# Mutating an antibody against a DUF7674 protein

The target is a DUF7674 domain-containing protein from Bacteroidota.

Target sequence: MISQYEVPGLIQDEFPQLTSQLHTSKTALDVYKSVQCFAGFTKEAVKEHNFSLSKKCFKLAEKLYNNGDLILKSVIENNFIYTFSSYMSGSKSDIILIKSIIPTAFYAIYLKQVMQSGC

Starting antibody Fv, numbered sequentially along each chain: VH: QVQLVQSGAEVKKPGASVKVSCKASGYTFTYSIMNWVRQATGQGLEWMGGMDTQGRPVGYAQKFQGRVTMTTNTAISTAYMELSSLRSEDTAVYYCVRTEITFVPGGFLIRSKPWGQGTLVTVSS VL: QSVLTQPPSASGTPGQRVTISCSGSSSNPGNLIFSWYQQLPGTAPKLLIYSNNKRPSGVPDRFSGSKSGTSASLAIGGLQSEDEADYYCAAFDDSRDGAMVFGGGTRLTVL

The predicted pose of the binder on its target:
Amino acid sequence: MISQYEVPGLIQDEFPQLTSQLHTSKTALDVYKSVQCFAGFTKEAVKEHNFSLSKKCFKLAEKLYNNGDLILKSVIENNFIYTFSSYMSGSKSDIILIKSIIPTAFYAIYLKQVMQSGC
Amino acid sequence: QVQLVQSGAEVKKPGASVKVSCKASGYTFTYSIMNWVRQATGQGLEWMGGMDTQGRPVGYAQKFQGRVTMTTNTAISTAYMELSSLRSEDTAVYYCVRTEITFVPGGFLIRSKPWGQGTLVTVSS
Amino acid sequence: QSVLTQPPSASGTPGQRVTISCSGSSSNPGNLIFSWYQQLPGTAPKLLIYSNNKRPSGVPDRFSGSKSGTSASLAIGGLQSEDEADYYCAAFDDSRDGAMVFGGGTRLTVL
């Protein structure tokens, strides 16, 4: 099981270019800030149509979610998956491509978030 | 739903130490920090330090560094604050207070409740 | 280090609106997250406002909080005699790993 305290290191290991941007506080805000940085990086990769990099981002996020503790799962749901709405509004062809690389479980969570806001 | 129950009042002589306990009951699976805050009679609230529910320190206020030790016993959901080398100005009510951090869509919320009932520590020569 | 300044006293008459200010240091403008506490004599403080402007359940909506830069304000509408108490602002600085700082407190008198 991945502890919330391991998250900055796991992101740095996969994406060393984020090292200077990652926050290393010793509180639960450490995991929140790290995931926020990672979500922004993912958003930029998607917006630039770097789908190889985008797929790597979604795979790491899925690993963190599936193997994470309750705090990490909550942060991924609320602060990574929640950002999908900020880039799911382009052309129909772009949305189809993005949907194809988002993990199925993440897309289901995203749809629930969208439906909850309109319900 | 969470309650904090503190140990009873203490009378100490200068130079002694005091250890105040704070037992949490109810639901606690969210990330939280147990804080210790004191209040001398007729004075304001003063943060002393804090520790998360896994025993990782948040830190101690500079004023108390070297005299305060905060510990937890997670098996019985109890936090402790120990203050050494007591002086008369350490006479105060000592509170524990739980700070809960909740992750919500797009952000987080910080909520500091409940407060323990307070423990009066009197330091008299 | 963050310092919170409150007026030492405030007053109002029943039915009026009173505001209590809380001024933080300008060195931490965007990082401060404010909370407000009411303390009746001989009791533990009670949370009124958390995360700048949110009310826990059981707190009347006549209590409201706001933040502007490094400053916060507590507003009490429809002032009642039971609101006579000490009021403390506090700030969590998310860059300082969960440390809290308290204002000096404001004694509210209901005339």
């Amino acid at each position: 099981m991945i502890s919330q305290y391991e998250v900055p290191g796991l992101i740095q290991d996969e994406f060393p270019q984020l090292t200077s941007q990652l926050h290393t506080s010793k509180t639960a805000l450490d995991v929140y800030k790290s995931v926020q940085c990672f979500a922004g990086f993912t958003k930029e990769a998607v917006k630039e149509h770097n789908f190889s990099l985008s797929k790597k981002c979604f795979k790491l996020a899925e690993k963190l979610y599936n193997n994470g503790d309750l705090i990490l799962k909550s942060v991924i749901e609320n602060n990574f998956i929640y950002t999908f709405s900020s880039y799911m509004s382009g052309s129909k062809s772009d949305i189809i491509l993005i949907k194809s690389i988002i993990p199925t479980a993440f897309y289901a969570i995203y749809l629930k978030q969208v439906m909850q806001s309109g319900c | 739903q969470v309650q904090l129950v503190q140990s009873g009042a203490e009378v100490k002589k200068p130079g002694a130490s005091v250890k105040v306990s704070c037992k949490a009951s109810g639901y606690t699976f969210t990330y939280s920090i147990m804080n210790w805050v004191r209040q001398a009679t007729g004075q304001g609230l003063e943060w002393m330090g804090g520790m998360d529910t896994q025993g990782r320190p948040v830190g101690y206020a500079q004023k108390f560094q070297g005299r305060v030790t905060m510990t937890t016993n997670t098996a019985i959901s109890t936090a402790y604050m120990e203050l050494s080398s007591l002086r008369s100005e350490d006479t105060a009510v000592y509170y524990c207070v739980r700070t809960e951090i909740t992750f919500v869509p797009g952000g987080f919320l910080i909520r500091s409740k409940p407060w323990g009932q307070g423990t009066l520590v009197t330091v008299s020569s | 280090q963050s310092v919170l300044t409150q007026p030492p006293s405030a007053s109002g008459t029943p039915g009026q609106r009173v505001t209590i200010s809380c001024s933080g240091s300008s060195s931490n403008p965007g990082n401060l997250i404010f909370s407000w506490y009411q303390q009746l004599p001989g009791t533990a403080p009670k949370l009124l406002i958390y995360s700048n402007n949110k009310r826990p359940s059981g707190v009347p909506d006549r209590f409201s909080g706001s933040k502007s830069g490094t400053s916060a304000s507590l507003a009490i509408g429809g002032l009642q005699s039971e609101d006579e108490a000490d009021y403390y602002c506090a700030a969590f600085d998310d860059s300082r790993d969960g440390a809290m700082v308290f204002g000096g407190g404001t004694r509210l008198t209901v005339l």

Every structure and outcome below is computed, and none has been confirmed by experiment.

## Step 1: Heavy p.Pro57Ile

Heavy Pro57, in CDR-H2, has no consistent contact with the target. Does p.Pro57Ile strengthen binding?

Prediction: Yes, modelled binding strengthens, and this variant becomes the current lead.

Isoleucine makes no lasting contact either. Elsewhere, heavy Phe103 trades a backbone hydrogen bond to target Asn78 for packing against it, and the heavy Gly107 backbone gains a hydrogen bond to target Tyr32. Removing a rigid proline may let the loops settle differently.

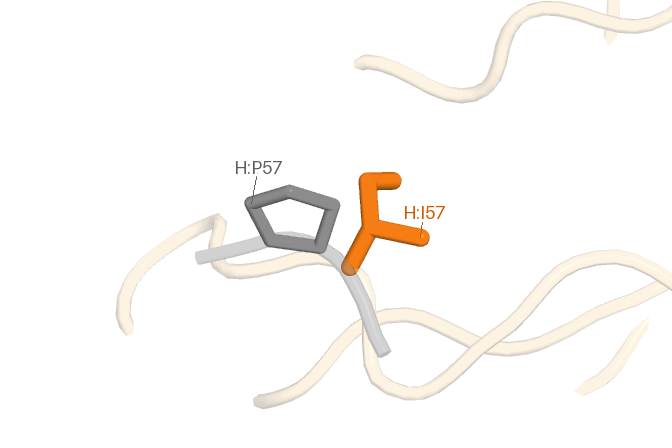
Heavy p.Pro57Ile, with the old side chain gray and the new one orange; target residues, blue in close-ups, are too distant to appear. Each close-up shows one of several predicted models, with close polar atoms joined by dashes; the discussion ignores those that don't recur across predictions.

## Step 2: Heavy p.Ile101Trp/p.Val104Leu/p.Gly106Leu

In CDR-H3, heavy Ile101 rests on target Leu29, while heavy Val104 grazes target Asn78 and heavy Gly106 hydrogen-bonds to it, backbone to backbone. Do three larger side chains improve recognition?

Prediction: No, recognition is expected to worsen sharply.

The variant has no reliable pose, so its contacts cannot be read. Added bulk may distort the loop, but this step cannot apportion blame.

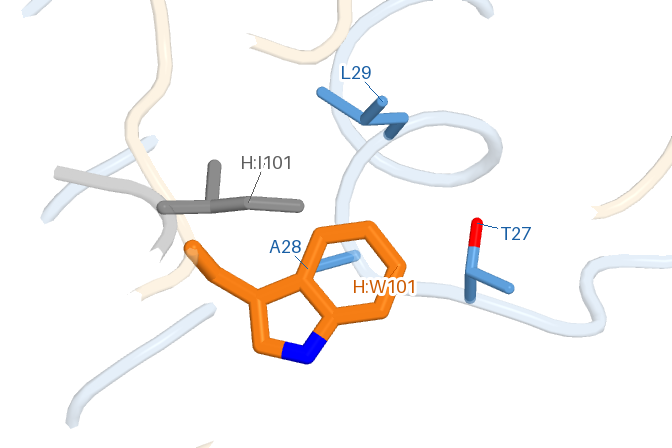
Heavy p.Ile101Trp, overlaid on the current lead's pose beside target Thr27, Ala28 and Leu29.

## Step 3: Heavy p.Ser32His/p.Phe108Ile, light p.Ser95Glu

Heavy Ser32 (CDR-H1) has no regular target partner, heavy Phe108 (CDR-H3) lies against target Leu29 and Tyr32, and light Ser95 (CDR-L3) brushes target Lys33. Do these mutations sacrifice binding strength?

Prediction: Yes, much of the predicted strength is lost.

No dependable pose emerges. Losing the aromatic ring at heavy position 108 is a plausible cause, though either accompanying mutation could contribute.

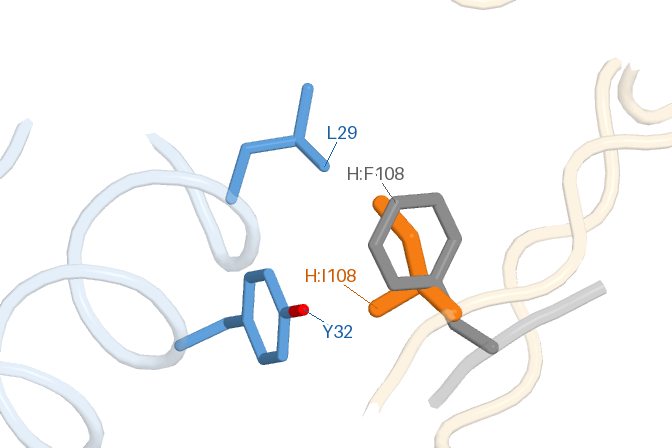
Heavy p.Phe108Ile with target Leu29 and Tyr32.

## Step 4: Heavy p.Phe103Met

Heavy Phe103, in CDR-H3, nestles among target Ala28, Tyr32, Val75 and Asn78. True or false: relative to the current lead, p.Phe103Met would favor binding.

Prediction: False; it strongly disfavors modelled binding.

Methionine keeps target Tyr32, Val75 and Asn78, loses Ala28 and adds Ile71 and Ser74. Touching many neighbors does not guarantee a good fit: a flexible chain probably fills this space between helices less well than a flat, rigid ring.

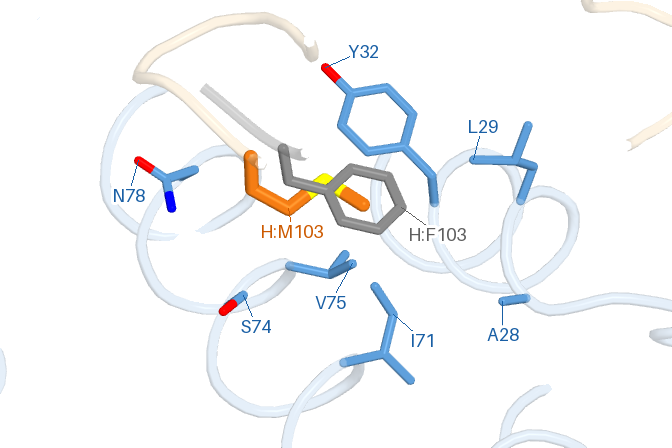
Heavy p.Phe103Met among target Ala28, Tyr32, Ile71, Ser74, Val75 and Asn78.

## Step 5: Heavy p.Pro105Arg

Heavy Pro105, in CDR-H3, leans on target Tyr82. Does p.Pro105Arg strengthen binding?

Prediction: No, computed binding gets weaker.

Arginine keeps target Tyr82, reaches Gln113, and hydrogen-bonds to Gln116 and, through its backbone, Asn78. However, heavy Phe103 stops packing against target Asn78, and heavy Gly107 switches its backbone hydrogen bond from target Tyr32 to Asn79. Proline's restraint on the loop may be worth more than the added contacts.

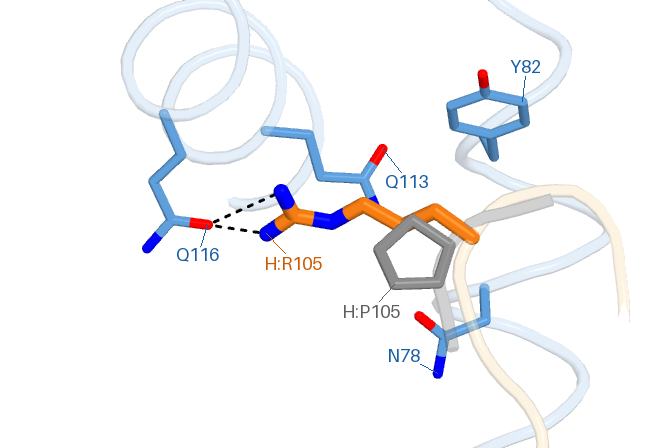
Heavy p.Pro105Arg with target Asn78, Tyr82, Gln113 and Gln116.

## Step 6: Light p.Ser95Asp

Light Ser95 only just reaches target Lys33. Does p.Ser95Asp improve recognition of the target?

Prediction: No, predicted recognition worsens.

Aspartate forms a salt bridge with that lysine, so the contacts do not explain the loss. One possibility is that pairing the charges fails to repay the cost of stripping away their water.

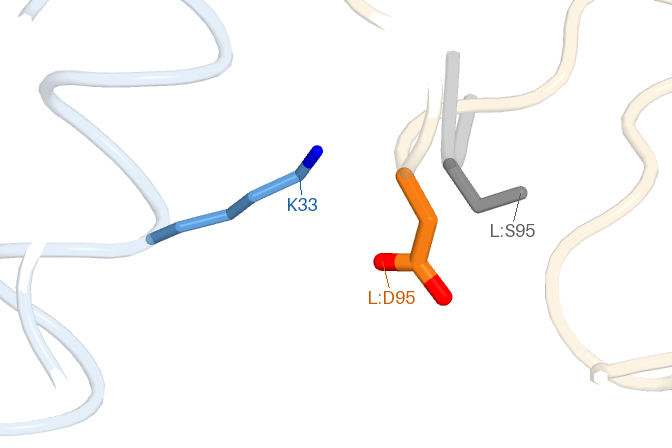
Light p.Ser95Asp beside target Lys33.

## Step 7: Heavy p.Asp52Gln/p.Phe103Trp, light p.Ser95Gly

Heavy Asp52 (CDR-H2) skims target Lys26, and light Ser95 skims target Lys33. Heavy Phe103 sits against target Ala28, Tyr32, Val75 and Asn78. Does replacing all three sacrifice binding strength?

Prediction: Yes, expected strength falls steeply.

The antibody cannot be placed with confidence. Tryptophan may be too large for phenylalanine's space, but its effect is not isolated here.

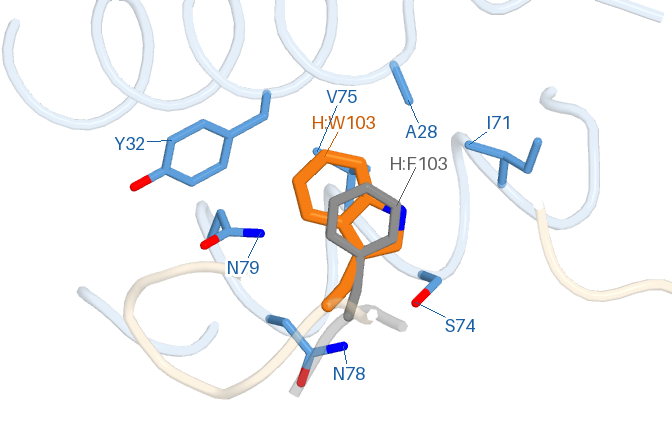
Heavy p.Phe103Trp among target Ala28, Tyr32, Ile71, Val75 and Asn78.

## Step 8: Heavy p.Val104Leu

Heavy Val104 makes only glancing contact with target Asn78. True or false: relative to the current lead, p.Val104Leu alone would favor binding.

Prediction: False; computed binding is far weaker.

This conservative mutation is enough to leave the pose uncertain, and could account for step 2. Valine branches right next to the backbone, so it may help shape CDR-H3 in a way leucine cannot.

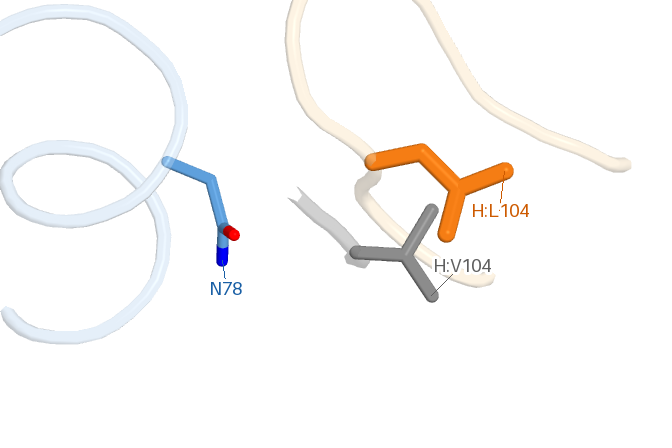
Heavy p.Val104Leu beside target Asn78.

## Step 9: Heavy p.Gln54Gly, light p.Gly98Leu/p.Ala99Ser

Heavy Gln54, in CDR-H2, grazes target Gln4 and Tyr5. Light Gly98 and Ala99, in CDR-L3, make no persistent target contact. Do these mutations strengthen binding?

Prediction: Yes, modelled binding strengthens, and all three join heavy Ile57 in the current lead.

Light Leu98 now covers target Ala28 and Leu29, light Ser99 still lacks a partner, and heavy Gly54 brushes target Tyr5. The pose shifts: heavy Asp52 packs against and hydrogen-bonds to target Tyr5, which heavy Arg56 releases. Heavy Tyr31 picks up target Leu70, while both it and heavy Phe103 leave target Ala28. The new hydrophobic packing or the repositioning may help, but no single mutation can take the credit.

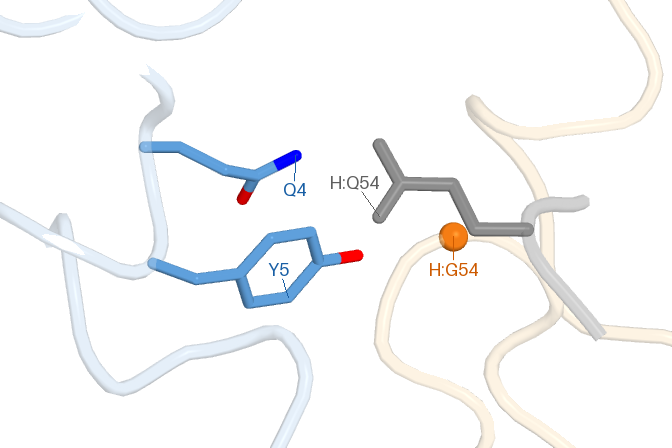
Heavy p.Gln54Gly with target Gln4 and Tyr5.

## Step 10: Heavy p.Val104Asp

Heavy Val104 now lightly touches target Asn78 and Asn79. Does p.Val104Asp improve recognition?

Prediction: No, predicted recognition is much worse.

Despite the polar neighbors, aspartate yields no trustworthy pose. Both a hydrophobic and a charged replacement have fared badly, suggesting that valine's particular shape matters.

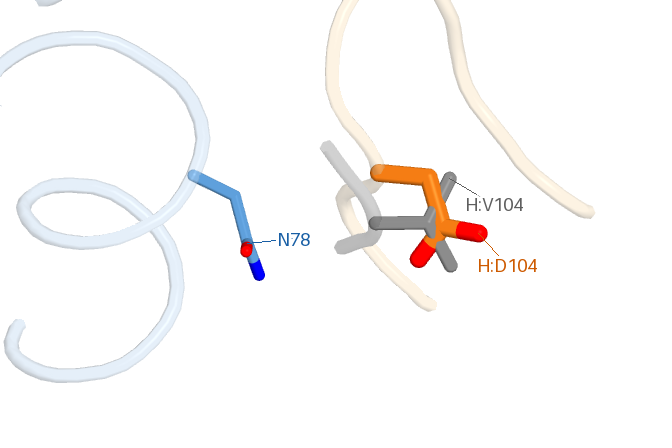
Heavy p.Val104Asp beside target Asn78.

## Step 11: Heavy p.Phe103Tyr

In the current lead, heavy Phe103 contacts target Leu29, Tyr32, Ile71 and Val75, and its backbone hydrogen-bonds to target Asn78. Does p.Phe103Tyr sacrifice binding strength?

Prediction: No, computed strength improves, and the mutation is carried forward.

Tyrosine retains all of these contacts except Leu29. Its six-membered ring probably preserves the fit that methionine could not. No hydrogen bond from the new hydroxyl to the target appears, so the contacts leave the gain unexplained.

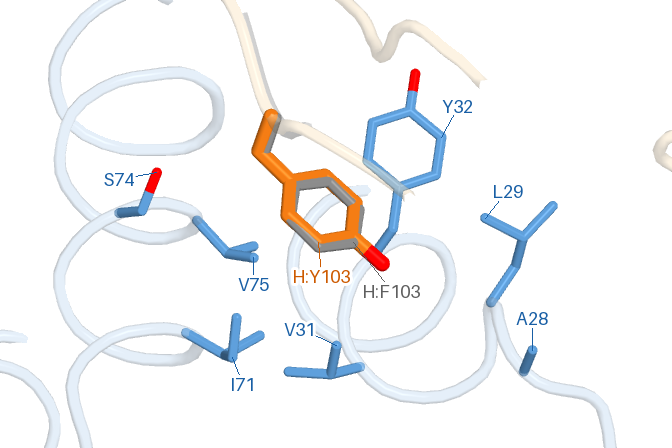
Heavy p.Phe103Tyr among target Leu29, Tyr32, Ile71 and Val75.

## Step 12: Heavy p.Ile101Leu/p.Val104Asn/p.Gly107Lys

Heavy Ile101 rests on target Ala28 and Leu29, heavy Val104 skims target Asn78 and Asn79, and the heavy Gly107 backbone hydrogen-bonds to target Asn79. True or false: relative to the current lead, these mutations would favor binding.

Prediction: False; they are expected to disfavor it greatly.

The pose is unresolved. Losing the valine is a suspect, given steps 8 and 10, though lysine might also disturb a turn that needs glycine.

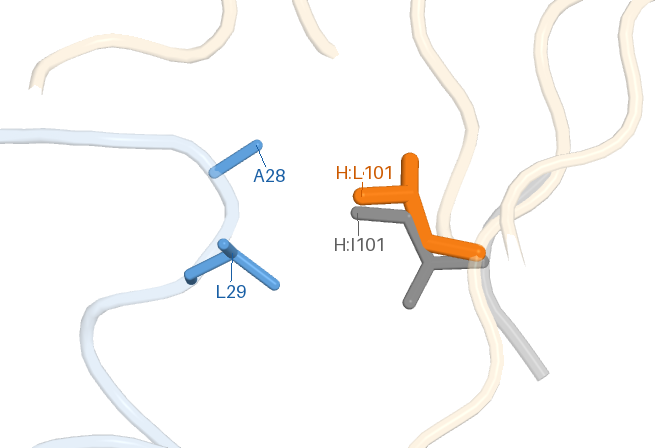
Heavy p.Ile101Leu, overlaid on the current lead's pose beside target Ala28 and Leu29.

## Step 13: Heavy p.Phe108Trp

Heavy Phe108 still lies against target Leu29 and Tyr32. Does p.Phe108Trp strengthen binding?

Prediction: No, modelled binding gets far weaker.

No reliable arrangement is found. Being aromatic is apparently insufficient, and the larger ring system may not fit. Step 3 is also consistent with a preference for phenylalanine's shape, although isoleucine was not tried alone.

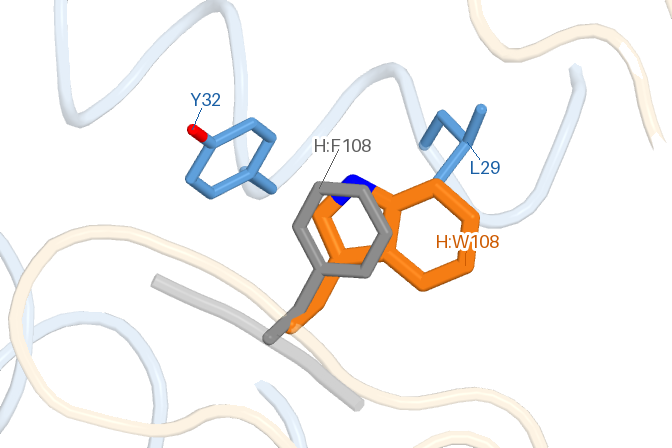
Heavy p.Phe108Trp with target Leu29 and Tyr32.

## Step 14: Heavy p.Val58Ile/p.Ile101Val/p.Tyr103Phe

Heavy Val58 (CDR-H2) has no stable target contact. Heavy Ile101 covers target Ala28 and Leu29, while heavy Tyr103 meets target Tyr32, Ile71, Val75 and, through its backbone, Asn78. Do these mutations improve recognition?

Prediction: No, predicted recognition worsens, and the current lead stands.

Heavy Ile58 gains no contact, and the shorter heavy Val101 scarcely reaches its partners. Heavy Phe103 keeps tyrosine's contacts and adds target Val31. Looser packing at 101 and the reversal of step 11 may both contribute.

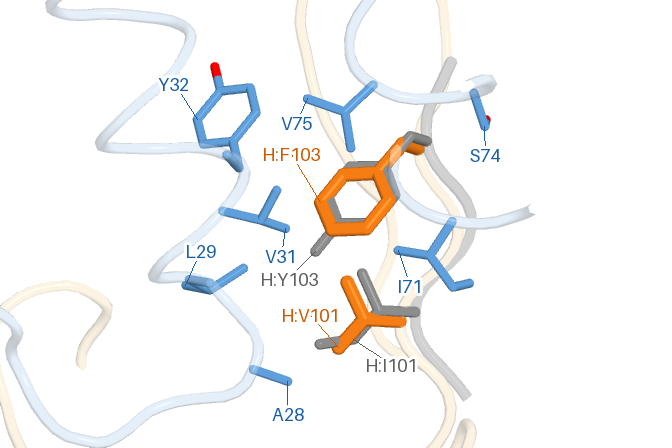
Heavy p.Ile101Val/p.Tyr103Phe with target Ala28, Leu29, Val31, Tyr32, Ile71 and Val75.

## What this target wants from a binder

The best design comes from step 11 and is predicted to bind far better than the start. It carries heavy p.Gln54Gly/p.Pro57Ile/p.Phe103Tyr and light p.Gly98Leu/p.Ala99Ser.

Final sequence: VH: QVQLVQSGAEVKKPGASVKVSCKASGYTFTYSIMNWVRQATGQGLEWMGGMDTGGRIVGYAQKFQGRVTMTTNTAISTAYMELSSLRSEDTAVYYCVRTEITYVPGGFLIRSKPWGQGTLVTVSS VL: QSVLTQPPSASGTPGQRVTISCSGSSSNPGNLIFSWYQQLPGTAPKLLIYSNNKRPSGVPDRFSGSKSGTSASLAIGGLQSEDEADYYCAAFDDSRDLSMVFGGGTRLTVL

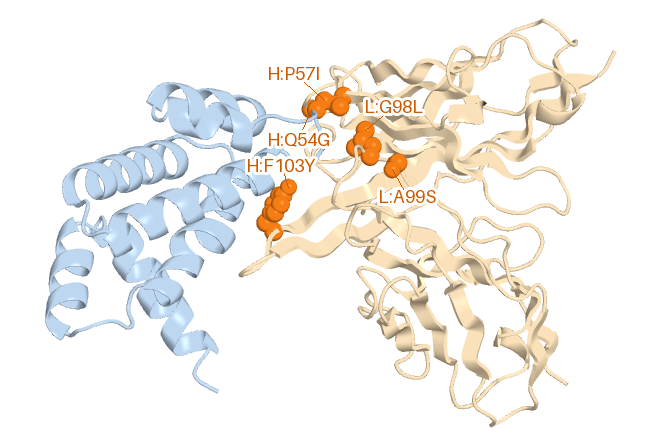
The final complex, with the target pale blue, the antibody pale orange and side chains that differ from the start as orange spheres.

The predictions favor a closely fitted CDR-H3. Heavy position 103 prefers a six-membered aromatic ring, with tyrosine the best tried, against target Tyr32, Ile71 and Val75. Hydrophobic heavy Ile101 and Phe108 cover the patch formed by target Ala28, Leu29 and Tyr32. Heavy Val104 and Pro105, the latter against target Tyr82, probably shape the turn that lets heavy Gly106 and Gly107 make backbone hydrogen bonds to target Asn78 and Asn79.

Around this core, heavy Tyr31 meets target Leu70 and Ile71, heavy Asp52 hydrogen-bonds to target Tyr5, and the light Asp94 backbone bonds to target Lys33. CDR-H2 and CDR-L3 offer room for predicted gains, possibly indirect ones: heavy Ile57 rests on target Lys26 in the final model but had no partner when introduced, while light Leu98 is no longer among the main contacts.

The predictions disfavor methionine at heavy 103, tryptophan at heavy 108 and every replacement tried for heavy Val104. They also argue against arginine at heavy 105 and aspartate at light 95, where new polar contacts come with weaker modelled binding.